The target was a eukaryotic glutathione peroxidase.

Target sequence: MAAASSATSVHDFTVKDSSGKDVDLSVYRGKVLLIVNVASQCGLTNSNYTQQAQLYEKYKNQGFEILAFPCNQFGGQEPGTNEEIAQFACTRFKADYPIFDKVDVNGNNAAPIYKFLKSSKGGLFGDSIKWNFSKFLVDKEGRVVDRYAPTTSPLSIEKDIKKLLGSS

Starting binder sequence: SDPSRMRKGDFMLVIVDGKGKKYSALFIDMRNGRPTEKIVSMIVEKLSKDEYKITANFLGKEYTVIAKTSDLLDAFRQLRKELVKVVQ

A model of the two together, with the target as the first chain:
Amino acid sequence: MAAASSATSVHDFTVKDSSGKDVDLSVYRGKVLLIVNVASQCGLTNSNYTQQAQLYEKYKNQGFEILAFPCNQFGGQEPGTNEEIAQFACTRFKADYPIFDKVDVNGNNAAPIYKFLKSSKGGLFGDSIKWNFSKFLVDKEGRVVDRYAPTTSPLSIEKDIKKLLGSS
Amino acid sequence: SDPSRMRKGDFMLVIVDGKGKKYSALFIDMRNGRPTEKIVSMIVEKLSKDEYKITANFLGKEYTVIAKTSDLLDAFRQLRKELVKVVQ
Repeated sequence: MAAASSATSVHDFTVKDSSGKDVDLSVYRGKVLLIVNVASQCGLTNSNYTQQAQLYEKYKNQGFEILAFPCNQFGGQEPGTNEEIAQFACTRFKADYPIFDKVDVNGNNAAPIYKFLKSSKGGLFGDSIKWNFSKFLVDKEGRVVDRYAPTTSPLSIEKDIKKLLGSS
Repeated sequence: SDPSRMRKGDFMLVIVDGKGKKYSALFIDMRNGRPTEKIVSMIVEKLSKDEYKITANFLGKEYTVIAKTSDLLDAFRQLRKELVKVVQ
């Protein structure tokens, strides 16, 4: 198990893509990242996926990337296979950004990347992820700079994204 | 127990963010012991020991209730009553 307490950057982690292949997150060095735990069957699904596509279309060619991690821990609202999840997101919402292997985000079996994200930015009543569509903003050096609640819309994060990209 | 979550039979309240006397929360409809897709996001402000202001986004519109109660769950019950009127 990677030691989350010794890592300083999201770039220090390897995750699984939707086919189970390892992805070294150092490939995202130099990009501003929005990291989001997603679900297909949540009341927040439509608005979050729609606005994520809007942000991605606007900023993807300026060094912005969205890293989506399906998670079934909140109400069992992501029960599908990785293929079904990617198909749903891509065909209905034009989710052209990476969607990774389904993970746990809380508990002893939480993915190492999520243990790192949570330890870097906590929230109210501790650092646990509270529901579907919690967001972390990561700078070009892989440092976690902010955390957003499920109730924070992706478009409301746009100003913070532009700041990290260097535009105003 | 997780203090960010409060359950009362037919619904669950998840507090997802907070600063001072203001909280962002999710009101989640429950059916057969499980959360459903029926979810309302809201801002809760504690105005005094006996008063809450709750602003909810529901069906693309914003609704506000001032609840005179010391019990946060009761304040949400009052909001639910107002939202039911909107769908009728």

All structures and changes in binding described here were predicted, not measured.

With S4→E and E37→S, the binder was predicted to bind less strongly. Its loop residue S4 had rested against the target's F125 and K130, while E37, on strand 4, had touched target Q41 and made a backbone hydrogen bond with G43. The variant could not be placed reliably, so neither replacement could be singled out, and the starting binder remained the parent sequence.

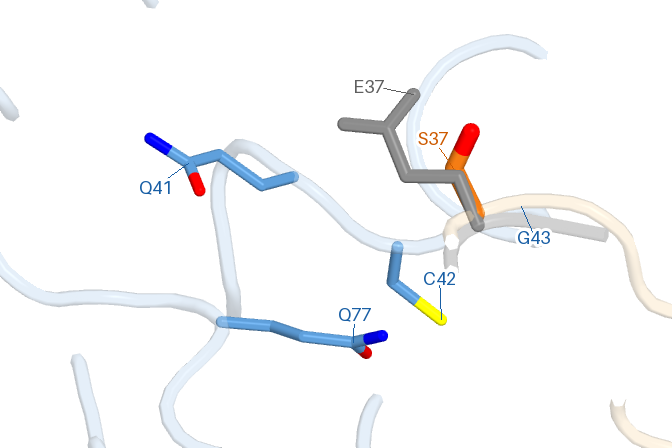
E37→S near target Q41, C42, G43 and Q77, with the old side chain gray, the new one orange and target residues blue. Throughout, dashed lines are the polar contacts of just the one model drawn; the description keeps to bonds found in a majority of the models.

All told, the I28→P and R34→A design was predicted to bind far more weakly. I28, on strand 3, had leaned on target W131, and loop residue R34 had only grazed target G75 and G76. No dependable pose emerged. Proline lacks a backbone NH and may have disrupted the strand, though its effect was not isolated.

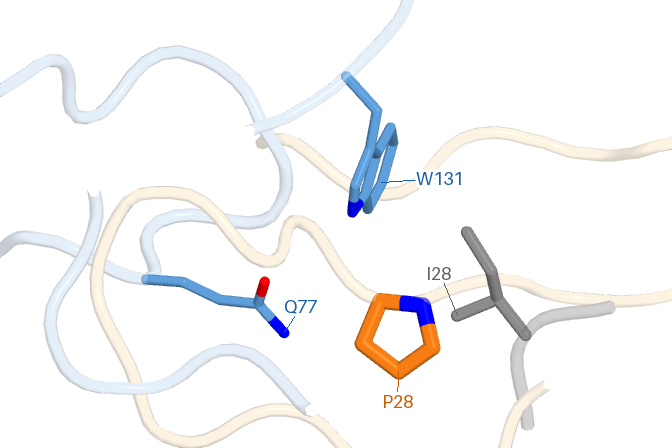
I28→P, overlaid on the parent pose, near target Q77 and W131.

At a glance, R5→N, Y23→K and A25→N seemed to hurt predicted binding badly. On strand 3, Y23 had lain against target L124, a greasy partner less suited to lysine. R5 had merely brushed target F74, K130 and W131, and A25 had skimmed T151. With the new pose uncertain, the cause stayed open.

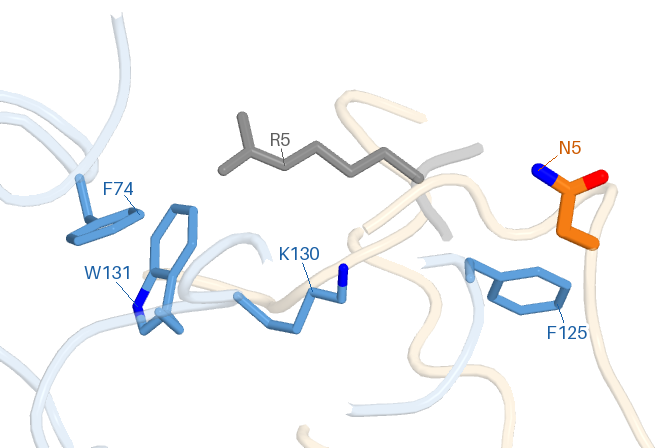
R5→N, overlaid on the parent pose, near target F74, F125, K130 and W131.

K8→L with V65→F, compared with the parent sequence, was predicted to enhance affinity greatly, and this design became the parent. Neither position, on strands 1 and 6, touched the target consistently before or after. Binder S24 traded a simple contact with target T151 for a hydrogen bond, but that hardly explained so large a gain. The more hydrophobic side chains may have steadied the binder's fold.

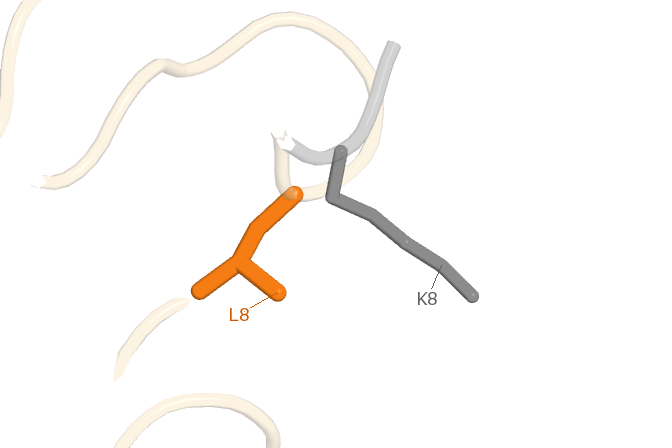
K8→L, with no target residue close enough to draw.

L26→E and E37→H made modelled binding much weaker. L26, on strand 3, had nestled among target L44, W131 and T151, and E37 had touched target Q41 and C42. The variant found no trustworthy pose. Burying a carboxylate in that largely nonpolar patch would probably be costly, although histidine at 37 may also have contributed.

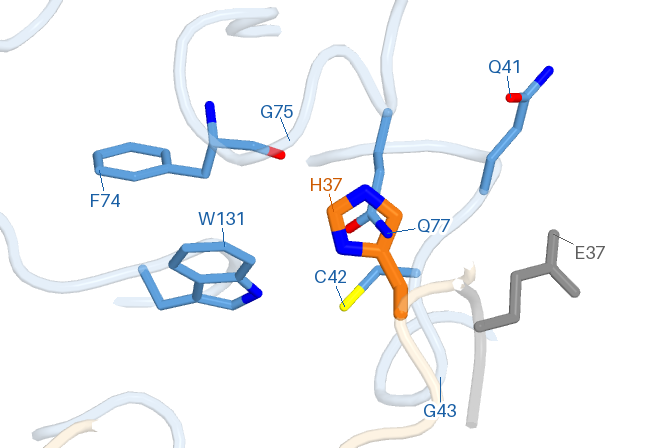
E37→H, overlaid on the parent pose, near target Q41, C42, G43, Q77 and W131.

For V14→I, V16→E and R34→K, predicted binding was up, and this design took over as parent. On strand 2, I14 kept valine's contacts with target K130 and W131. E16 still met target K130 and A149 but no longer P150 or T151, and K34 had no lasting partner. Binder D17 shifted from target A149 to G123 and L124, hydrogen bonding to the L124 backbone, while binder R5 and Y23 lost contacts. No single replacement could be credited.

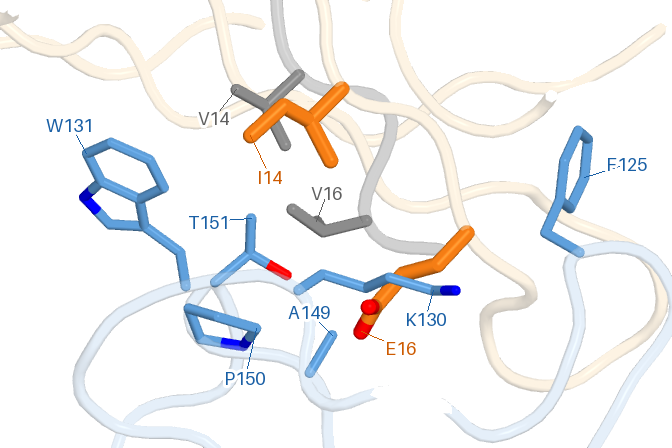
V16→E and V14→I near target K130, W131, A149, P150 and T151.

Given P3→A and S41→H, the binder was expected to bind far less strongly. Loop residue P3 had only just reached target F125, and S41, on strand 4, had sat against target T151. The new pose was unreliable. Histidine may have been too bulky there, or losing proline may have loosened the loop.

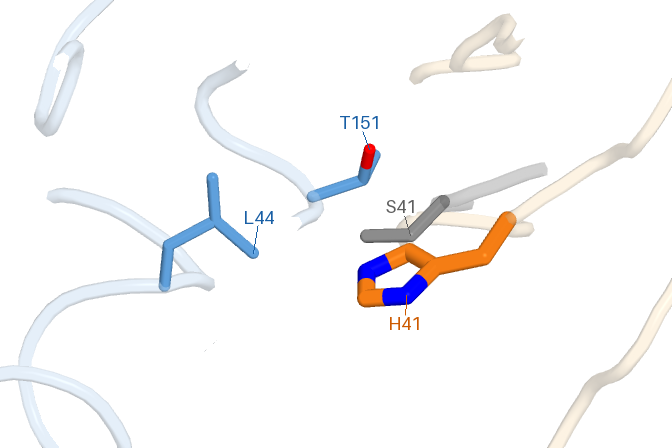
S41→H near target L44 and T151.

Overall, the design with S4→G, I14→V and E16→V bound more weakly in the prediction. G4 lost serine's contact with target K130 and hardly reached F125, while V14 only grazed K130 and W131. V16 regained target P150 and T151, and binder D17 moved from G123 and L124 back to A149. The smaller side chains at 4 and 14 may have loosened the fit around K130.

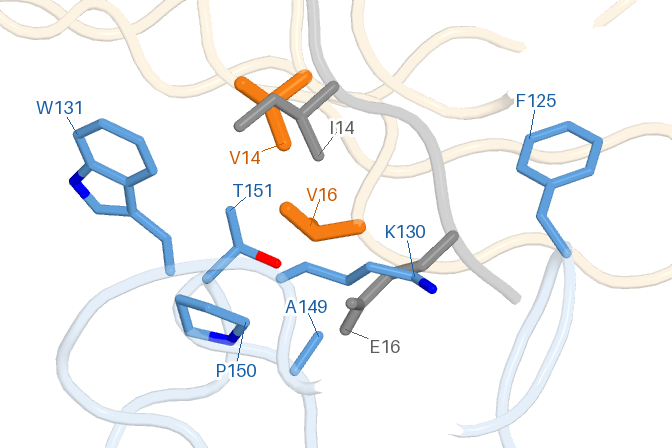
E16→V and I14→V near target K130, W131, A149, P150 and T151.

On a quick reading, E16→V with T36→I seemed to help predicted binding, and the design became the parent sequence. V16 again added target P150 and T151 to K130 and A149, a surface plausibly suited to a small nonpolar group. I36, on strand 4, lost threonine's backbone hydrogen bond to target Q77. Binder D2 gained a salt bridge with target K130 and a hydrogen bond to S128, though binder S4, M12 and I14 each shed a contact. Since E16→V had appeared in both a gain and a loss, its accompanying replacements evidently mattered.

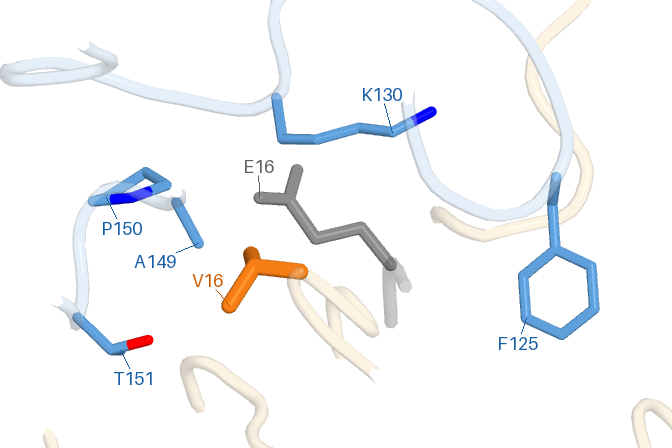
E16→V near target K130, A149, P150 and T151.

Relative to the parent sequence, I14→V with I15→R was predicted to reduce affinity sharply. I14 had pressed against target W131, whereas V14 only brushed K130. R15 still touched target F125, and binder Y23 joined it, but binder L73 and F76 lost that ring. A charge may have disturbed the hydrophobic cluster around F125, although the shortening at 14 could have shared the blame.

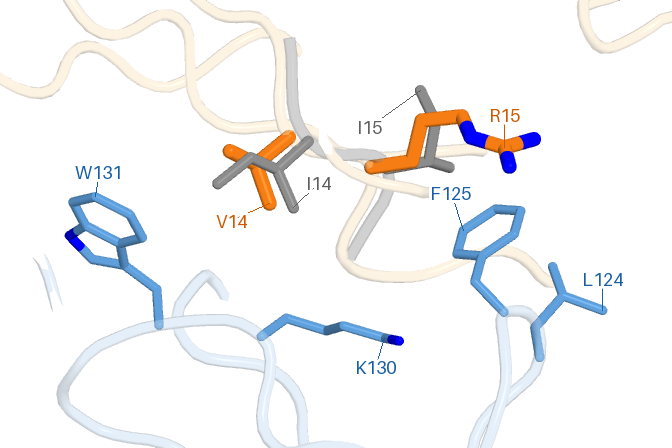
I15→R and I14→V near target L124, F125, K130 and W131.

I14→W and I28→M made computed binding weaker. Both positions still touched target W131, and W14 also reached K130. However, binder D2 lost its hydrogen bond to target S128 and some contact with K130, and binder S4 lost a hydrogen bond to K130. The large indole may have crowded this loop, so an added contact was no guarantee of improvement.

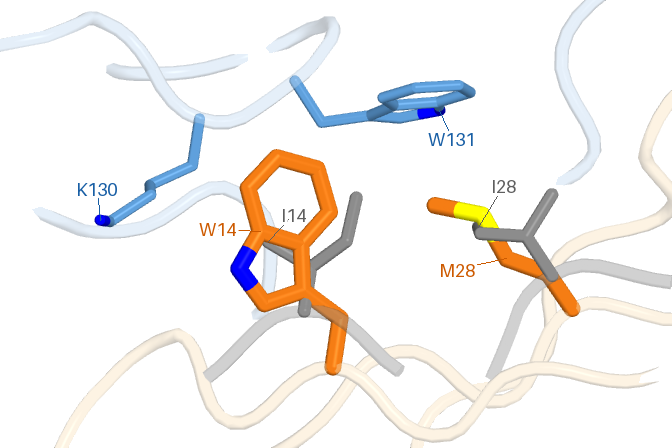
I14→W and I28→M near target K130 and W131.

The call for D2→L and I15→E was that predicted binding fell steeply. D2 had paired with target K130 and S128, and I15 had lain against F125. No credible pose resulted. Leucine could not form the salt bridge and glutamate was a poor match for a phenyl ring, so either could have been responsible.

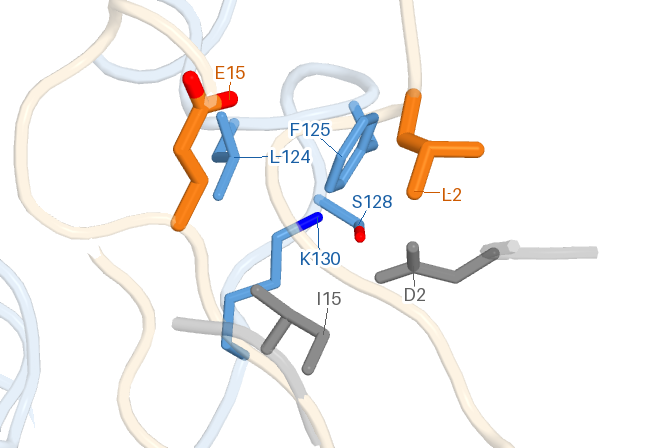
D2→L and I15→E, overlaid on the parent pose, near target L124, F125, S128 and K130.

Edited by D17→E, S24→T and E45→D, the binder was predicted to bind about as strongly, and the parent was kept. E17 stayed against target A149. T24 still touched target T151 but lacked serine's hydrogen bond, suggesting that bond was dispensable. Position 45, on strand 4, had no regular target contact in either form.

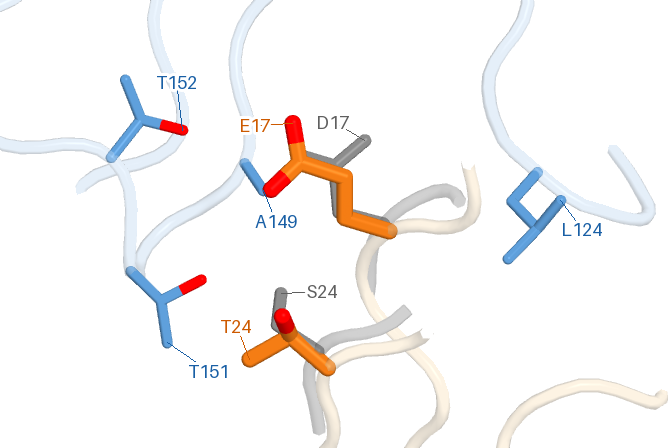
D17→E and S24→T near target L124, A149, T151 and T152.

Taken together, L26→I and E37→P gave a design predicted to bind much more weakly. I26 kept target W131 and T151 but exchanged L44 for P150. In this parent, E37 had touched target C42 and W131 and hydrogen bonded to Q77, W131 and the G43 backbone, whereas P37 merely rested on G43. Losing that polar network was a likely cause, though the altered branching at 26 may have added to it.

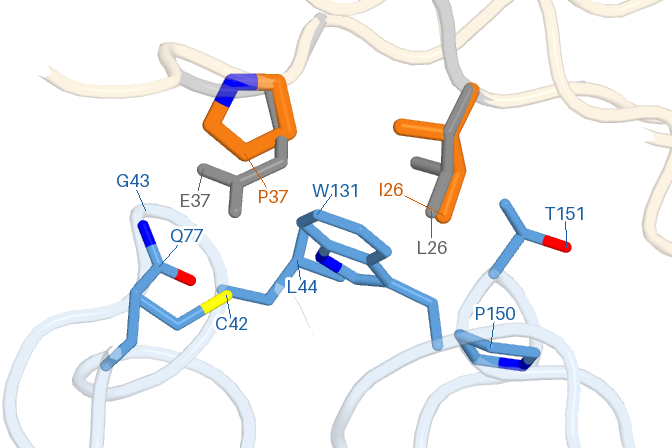
E37→P and L26→I near target G43, L44, Q77, W131, P150 and T151.

At first pass, K34→Y, E37→R and F76→W seemed to hurt modelled binding. K34 had scarcely touched target Q41, while Y34 met G75 and W131 and made a backbone hydrogen bond to Q77. W76, on the helix, kept phenylalanine's contact with target F125. R37, however, held none of glutamate's contacts, probably because it could not accept the same hydrogen bonds. That loss may have outweighed the gains at 34.

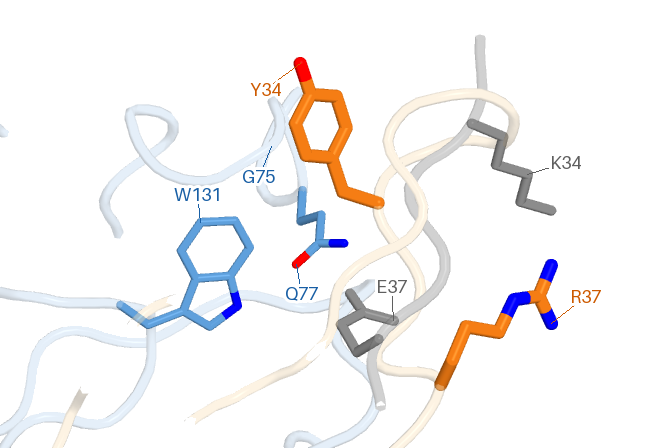
E37→R and K34→Y near target G75, Q77 and W131, with the parent binder overlaid on the new pose.

The best design overall came from the E16→V and T36→I step. It carried K8→L, V14→I, R34→K, T36→I and V65→F, with valine restored at 16. It had a confidently modelled interface and was predicted to bind far more strongly than the starting binder.

Final binder sequence: SDPSRMRLGDFMLIIVDGKGKKYSALFIDMRNGKPIEKIVSMIVEKLSKDEYKITANFLGKEYTFIAKTSDLLDAFRQLRKELVKVVQ

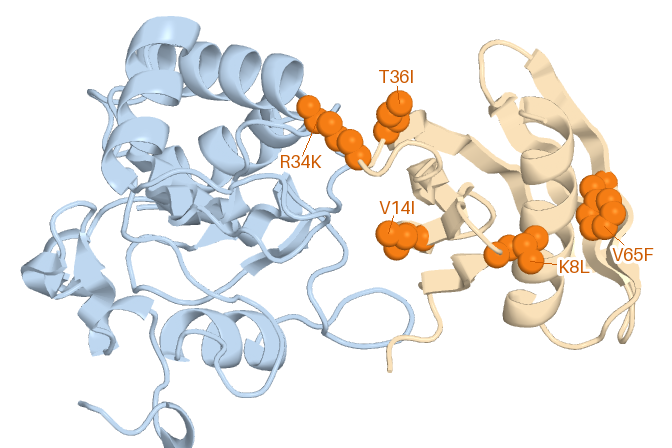
The final complex, with the target pale blue, the binder pale orange and side chains that differ from the start as orange spheres.

For this target, the predictions favored a hydrophobic strand surface anchored by polar contacts. Binder I14, L26 and I28 covered target W131, with L26 and I39 also meeting L44 and T151. Binder V16 lay against target K130 and A149 to T151, and binder I15, L73 and F76 enclosed target F125. The favored anchors were acidic: binder D2 paired with target K130, supported by hydrogen bonds from binder S4 and R5, and binder E37 bonded to target G43, Q77 and W131. Away from the interface, the hydrophobic pair L8 and F65 was also favored, while conservative changes at 17, 24 and 45 were tolerated.

The predictions argued against replacing E37, placing charge at 15 or 26, putting proline in the contacting strands, and shrinking or greatly enlarging I14. Because every design combined several replacements, these were patterns across variants rather than isolated effects.